Antibody Fv variants against a Comamonas hemerythrin domain-containing protein

The target was a hemerythrin domain-containing protein from Comamonas: MSAPSASALLQQQHEDIDFGVQGAMDGSSDQVELARSLELLRTHLYLEEAVLFPALEGSVGLSIMVMEREHGLMWPLMESLAQACREGAKLETMQDALDELFGLLQLHNPKEEQILYSVADDHAGLAEALAAAQVPEGWACKAVVRSRG

Starting Fv, with heavy (HC) and light (LC) chains each numbered sequentially: VH: EVQLQESGPSLVKPSQTLSLTCSVTGDSVTNYPWSWIRKFPGNKLEYMGYIDDDGDTYYHPSLKSRISITRDTSKNQYYLQLNSVTTEDTATYYCARGYSLYWGQGTSVTVSS VL: DIVLTQSPATLSVTPGDSVSLSCRASQSVGFRLHWYQQKSHESPRLLIKYINIRESGIPSRFSGSGSGTDFTLSINSVETEDFGMYFCQQRYKNQITFGGGTKLEIK

Predicted structure:
Amino acid sequence: MSAPSASALLQQQHEDIDFGVQGAMDGSSDQVELARSLELLRTHLYLEEAVLFPALEGSVGLSIMVMEREHGLMWPLMESLAQACREGAKLETMQDALDELFGLLQLHNPKEEQILYSVADDHAGLAEALAAAQVPEGWACKAVVRSRG
Amino acid sequence: EVQLQESGPSLVKPSQTLSLTCSVTGDSVTNYPWSWIRKFPGNKLEYMGYIDDDGDTYYHPSLKSRISITRDTSKNQYYLQLNSVTTEDTATYYCARGYSLYWGQGTSVTVSS
Amino acid sequence: DIVLTQSPATLSVTPGDSVSLSCRASQSVGFRLHWYQQKSHESPRLLIKYINIRESGIPSRFSGSGSGTDFTLSINSVETEDFGMYFCQQRYKNQITFGGGTKLEIK
Repeated sequence: MSAPSASALLQQQHEDIDFGVQGAMDGSSDQVELARSLELLRTHLYLEEAVLFPALEGSVGLSIMVMEREHGLMWPLMESLAQACREGAKLETMQDALDELFGLLQLHNPKEEQILYSVADDHAGLAEALAAAQVPEGWACKAVVRSRG
Repeated sequence: EVQLQESGPSLVKPSQTLSLTCSVTGDSVTNYPWSWIRKFPGNKLEYMGYIDDDGDTYYHPSLKSRISITRDTSKNQYYLQLNSVTTEDTATYYCARGYSLYWGQGTSVTVSS
Repeated sequence: DIVLTQSPATLSVTPGDSVSLSCRASQSVGFRLHWYQQKSHESPRLLIKYINIRESGIPSRFSGSGSGTDFTLSINSVETEDFGMYFCQQRYKNQITFGGGTKLEIK
């Protein structure tokens, strides 16, 4: 059984995140499951910005800039939802933020899959680097770090 | 394998109270919201309301003055009461799990003198 | 309340035809627009969720599209098992309403 390619790994994460957000939206899961999906989203954004995007910047650099900007739009929603989960808030109170995050994901994810993931497997060692990476303590996406400073 | 089964009278007289039971197996009525929906002759669907995991209720505004949704967690059942029925309440009544709705089989209720 | 208007009320087709069913909302419902199928003597079944996501087990001939207030369910090459009622449903801010339905029947 072979390890997944870079594109397969990242696309599976998109599907898992979407499924978890949908479960919170439709009442089929709880805030513990939502928190796990949000943590996967945080990890996913790190893998893209620290590992994937640097490997691809020579070929699809303009698309990477758009993706980074869109990560910045998602980040406050992701953090607000994660905080609500830690506070034990009811999913009913999170629905406006979930709608907004889901909408951003539906616009964002196909662009990454079509433009970036389609060429990711051309880069030797990328799948292994993605699988090995660990999110540093206190990491935030590039767009958010830029806005702080 | 969640199963929902509606039960109650098939005939109710005008001005009486319609009472229906939804029996749930394979899941707990303390998990997820649980809904009542009805389908009129002519295939119009109306969402009636729900009871959530905490026991709080929501009712459609047009029904609010005469509807009650309750539950009995020891029996794993929830209930619809609709007061002061008229012939316009003749419908097939469904119970359903969640907001994305997993539907029961439905029970036909006729309101007639 | 958000009103969902489905058209046409009845659509008569021959198996093999491709069809589109319309659902219009009185205000934006975001992504919370779903499609259900109900065949004779059966309970409604979820076909398409969140505008365009097929539920598991639903054939690829069914697809959803639209945005804002205008939504479409498409069936490519209708099969005899597809005849029945089709309803759209919205769940904006946990208030659920249904469209009036479209009956798909054999010509």

All structures and binding outcomes were estimated by computation, and none was measured.

The first variant combined HC S100->A and LC I53->N. HC S100 had packed against target D26, while LC I53 only grazed target Q22, F102 and Q106. Carrying these edits, the binder was predicted to attach more firmly, and it became the incumbent. Neither new residue made much contact, but LC Y50 gained a hydrogen bond to target D26, suggesting an indirect benefit.

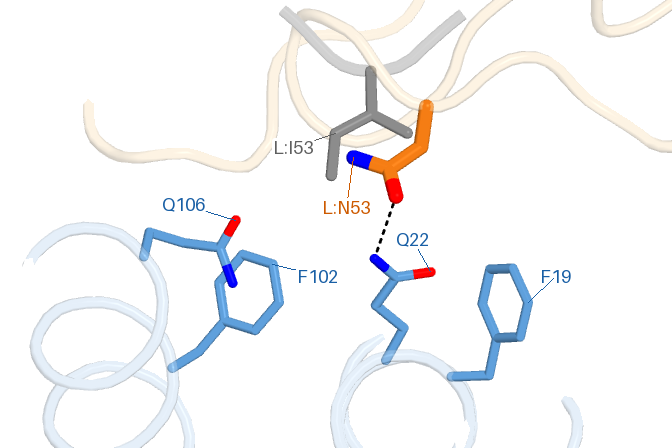
LC I53->N near target F19, Q22, F102 and Q106, with the old side chain gray, the new one orange and target residues blue. Here and below, any dashes link polar atoms that lie close in one sampled model; some don't hold up in repeat predictions, and the text doesn't count them.

HC L101->M changed a CDR-H3 residue that rested on target D26. As a variant of the incumbent, it was a stronger predicted binder and was carried forward. Methionine kept that contact, and HC Y102 now packed on target S28. The flexible, unbranched side chain may have let the loop settle closer.

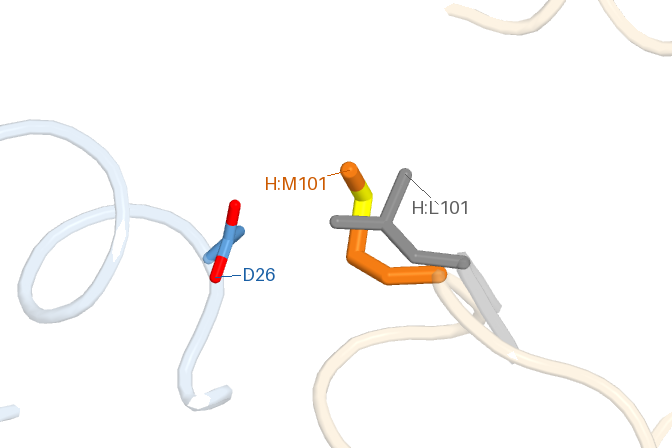
HC L101->M beside target D26.

HC Y99->Q replaced a tyrosine that packed on target D26 and G27 and made a backbone-to-backbone hydrogen bond with D26. Introducing it was predicted to lower binding sharply. Glutamine held no steady contact, and HC R97 and Y102 lost hold of target S28. A flexible polar side chain probably failed to keep CDR-H3 seated.

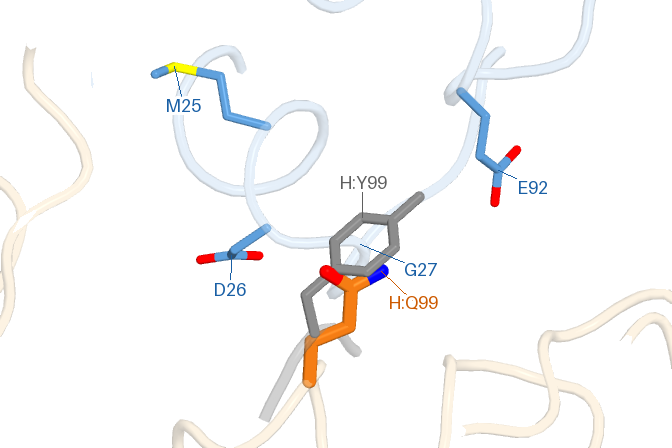
HC Y99->Q with target M25, D26, G27 and E92.

HC M101->W was paired with LC F31->S. The methionine had contacted target D26, and the CDR-L1 phenylalanine had covered target F102, G103 and Q106. With both edits, the binder was expected to attach far less firmly. Tryptophan still touched D26, while serine touched F102 and hydrogen-bonded to Q106 but left G103 uncovered. Lost aromatic packing or crowding in CDR-H3 could have been responsible.

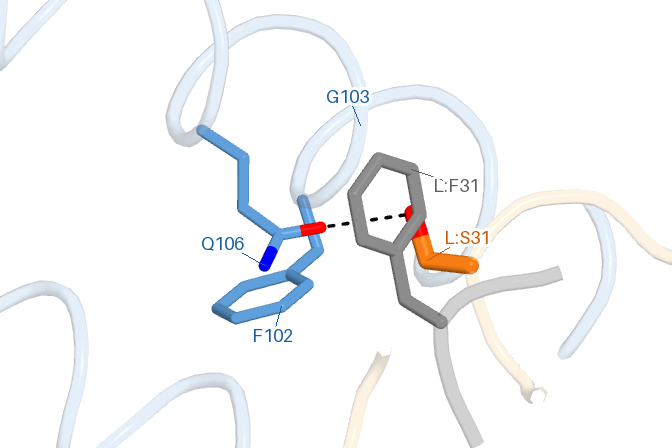
LC F31->S against target F102, G103 and Q106.

HC D54->Y altered a CDR-H2 aspartate that formed a salt bridge with target K90. This variant was a weaker predicted binder than the incumbent. Tyrosine packed on K90 and hydrogen-bonded to the backbone of target G88, which apparently did not make up for the lost charge pair.

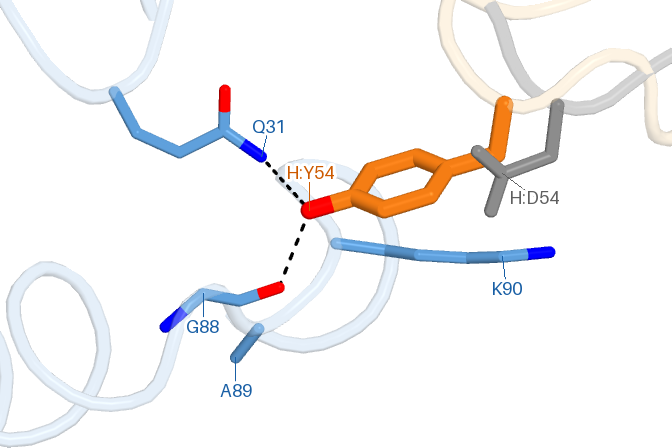
HC D54->Y with target Q31, G88, A89 and K90.

HC Y32->F and LC Y50->R were tested together. HC Y32 had lain along the target loop from G27 to D30. LC Y50 had packed on target Q22, M25 and F102 and hydrogen-bonded to Q22 and D26. Introducing the pair lowered predicted binding greatly. The complex could not be modelled reliably, so the cause was uncertain, although arginine seemed a poor substitute for a ring on that partly nonpolar patch.

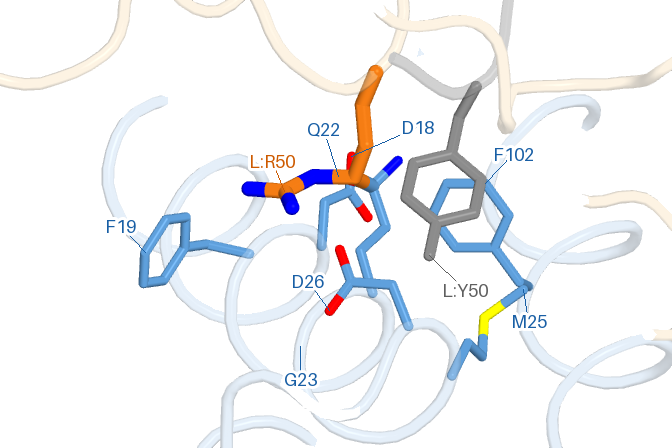
LC Y50->R with target D18, F19, Q22, G23, M25, D26 and F102.

HC D54->E lengthened the acid paired with target K90. Carrying it, the binder was predicted to attach about as firmly, and the incumbent was retained. The salt bridge survived, although HC R97 lost target S28 and LC R91 lost its hydrogen bond to target M25. Charge appeared to matter more than length here.

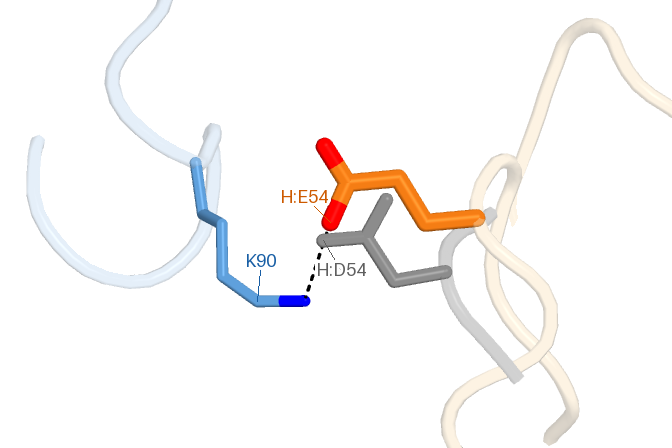
HC D54->E beside target K90.

The next variant combined HC D56->R, LC R32->D and LC N53->R. HC D56 had formed a salt bridge with target K90, and LC N53 a hydrogen bond with target Q22. LC R32 had paired with target D99 and hydrogen-bonded to target Q95 and the M25 backbone. The variant was a much weaker predicted binder. No dependable binding geometry emerged. The charge reversals would have set like charges against K90 and D99, a plausible cause, though no edit was tested alone.

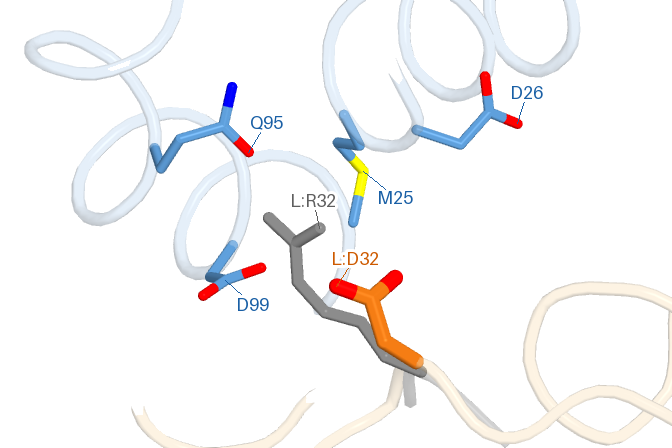
LC R32->D, laid onto the earlier design's pose, with target M25, D26, Q95 and D99.

HC P33->Y was combined with LC N94->F. The CDR-H1 proline had touched target G27, and the CDR-L3 asparagine had no consistent partner. Introducing these edits raised predicted binding, and both entered the incumbent. HC Y33 made a backbone hydrogen bond with G27, packed on target L91 and E92, and hydrogen-bonded to E92, which LC F94 also contacted. Proline lacks a backbone NH, so its replacement may have supplied a donor, while the rings probably filled unused space.

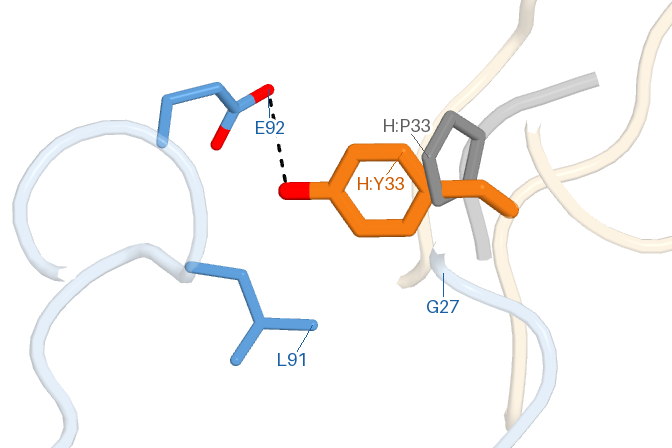
HC P33->Y with target G27, L91 and E92.

HC Y99->V, HC M101->L and LC R91->Y came next. HC Y99 had contacted target M25 and D26, HC M101 had packed on D26, and LC R91 had only brushed target Q95. With these edits, the binder was expected to attach much less firmly. Its placement on the target was unresolved. Beta-branched valine may have distorted CDR-H3, but the other edits, including reversal of the earlier favorable methionine, could also have contributed.

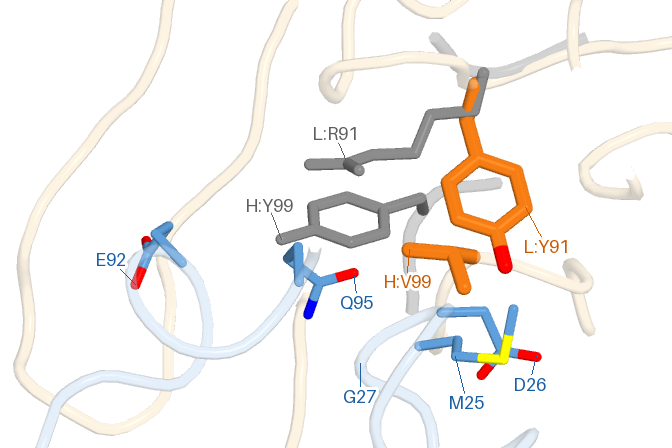
HC Y99->V and LC R91->Y, laid onto the earlier design's pose, with target M25, D26, G27, E92 and Q95.

HC Y99->H and LC Y50->F changed tyrosines that both packed on target M25 and D26, with LC Y50 also hydrogen-bonding to D26 and the target Q22 backbone. As a variant of the incumbent, this was a weaker predicted binder. Histidine kept the backbone bond to D26 but lost M25. Phenylalanine kept most of its packing but, lacking a hydroxyl, made no hydrogen bonds. Either loss could have explained the decline.

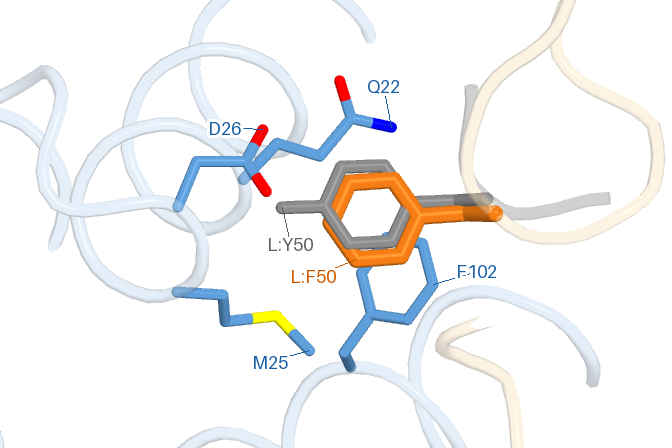
LC Y50->F with target Q22, M25, D26 and F102.

Another variant joined HC Y99->L, LC F31->Y and LC R91->N. The old residues had respectively held target M25 and D26, covered target F102, G103 and Q106, and grazed target Q95. Introducing the set was predicted to raise binding, and it was carried forward. Leucine kept the backbone bond and packing at D26, LC Y31 covered the same patch, and LC N91 lay lightly against M25 and D26. LC F94 gained packing on Q95. These small shifts did not clearly explain the gain.

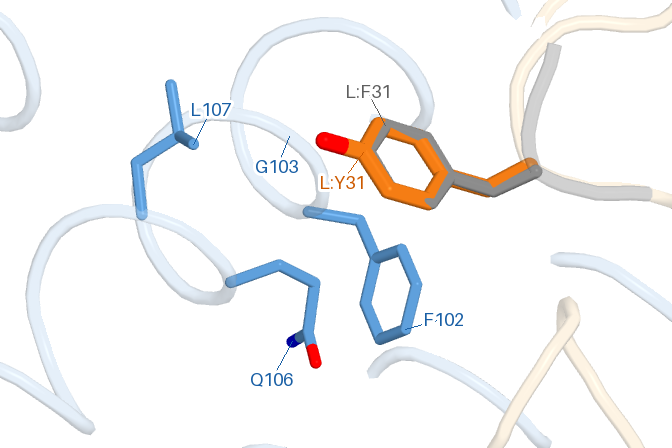
LC F31->Y against target F102, G103, Q106 and L107.

HC Y33->K replaced the ring that contacted target G27, L91 and E92. Carrying it, the binder was predicted to attach with roughly equal firmness, so tyrosine stayed. Lysine preserved the backbone bond to G27 and formed a salt bridge with E92, which presumably offset the lost packing on L91 and E92.

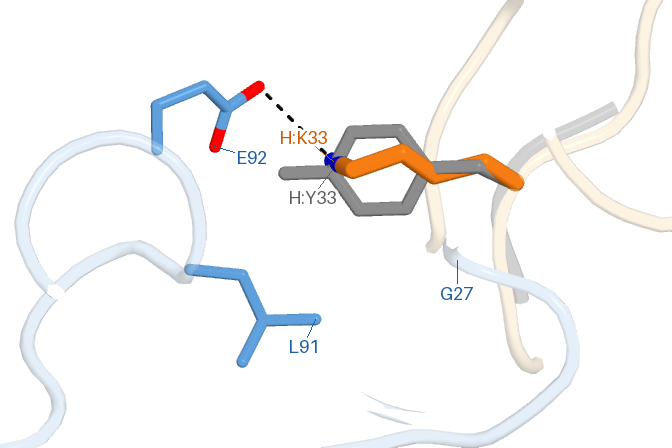
HC Y33->K with target G27, L91 and E92.

HC T57->A was combined with LC Y31->N and LC F94->N. The threonine had no stable target contact. LC Y31 had covered target F102, G103 and Q106, and LC F94 had packed on target M25, L91, E92 and Q95. This variant was a far weaker predicted binder. HC A57 remained out of contact, LC N31 kept only F102, and LC N94 scarcely reached E92. Replacing the rings with small polar groups was the likeliest cause.

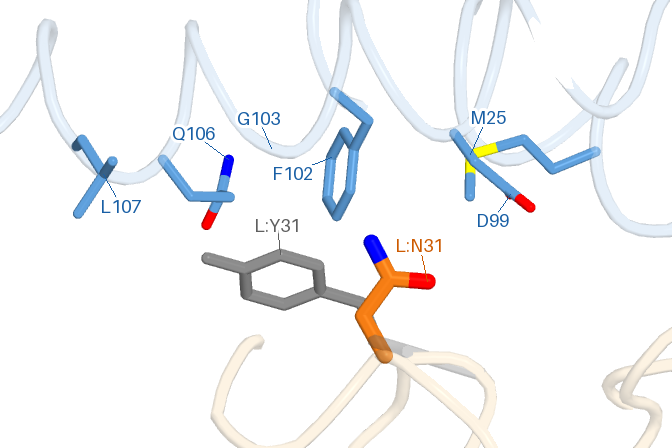
LC Y31->N with target M25, D99, F102, G103, Q106 and L107.

HC L99->Y restored the original residue where leucine had packed on and backbone-bonded to target D26. Introducing it lowered predicted binding sharply. No trustworthy complex was obtained. Because tyrosine had been accommodated alongside LC F31 and R91, its fit apparently depended on those light-chain residues, although the contacts did not show how.

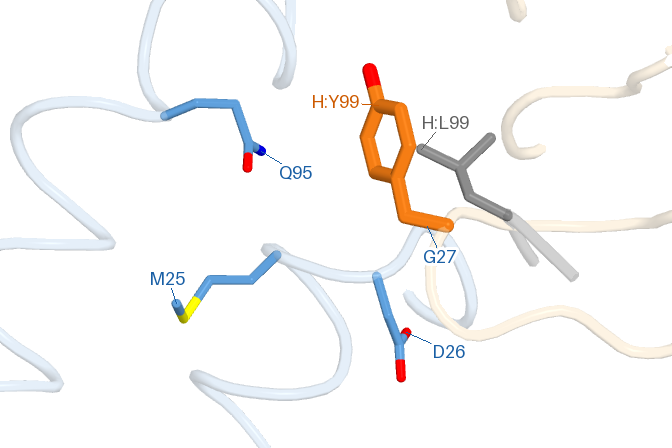
HC L99->Y with target M25, D26, G27 and Q95.

The best design carried HC P33->Y, Y99->L, S100->A and L101->M with LC F31->Y, I53->N, R91->N and N94->F. It had a confidently modelled interface and was predicted to bind far better than the starting Fv.

Final sequence: VH: EVQLQESGPSLVKPSQTLSLTCSVTGDSVTNYYWSWIRKFPGNKLEYMGYIDDDGDTYYHPSLKSRISITRDTSKNQYYLQLNSVTTEDTATYYCARGLAMYWGQGTSVTVSS VL: DIVLTQSPATLSVTPGDSVSLSCRASQSVGYRLHWYQQKSHESPRLLIKYINNRESGIPSRFSGSGSGTDFTLSINSVETEDFGMYFCQQNYKFQITFGGGTKLEIK

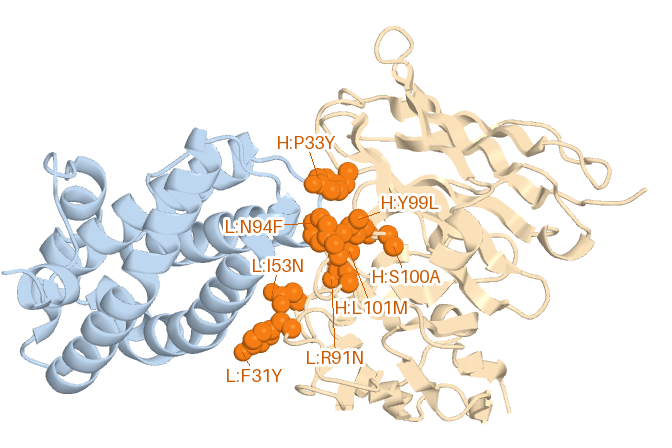
The whole final complex, with the target pale blue, the binder pale orange and side chains that differ from the start as orange spheres.

Overall, the predictions favored a close fit around target M25 to S28, with HC 33 and HC 99 making backbone hydrogen bonds to G27 and D26. HC 33 accepted tyrosine or lysine facing target E92, and HC 101 favored methionine over leucine. HC 99 suited leucine in the final background and tyrosine only in earlier ones. The favored designs also placed aromatic rings at LC 31 over target F102 and G103 and at LC 94 against target L91 to Q95, with tyrosines at HC 32 along target S28 to D30 and at LC 50 between target Q22 and D26. Their charges were complementary, with acids at HC 52, 54 and 56 around target K90, LC R32 at target D99 and LC K93 at target D96. The predictions disfavored glutamine at HC 99 and loss of the acid at HC 54. They also disfavored variants that reversed paired charges, removed the LC 50 hydroxyl or put small polar residues at LC 31 and 94, though those changes were only tested in combination with others.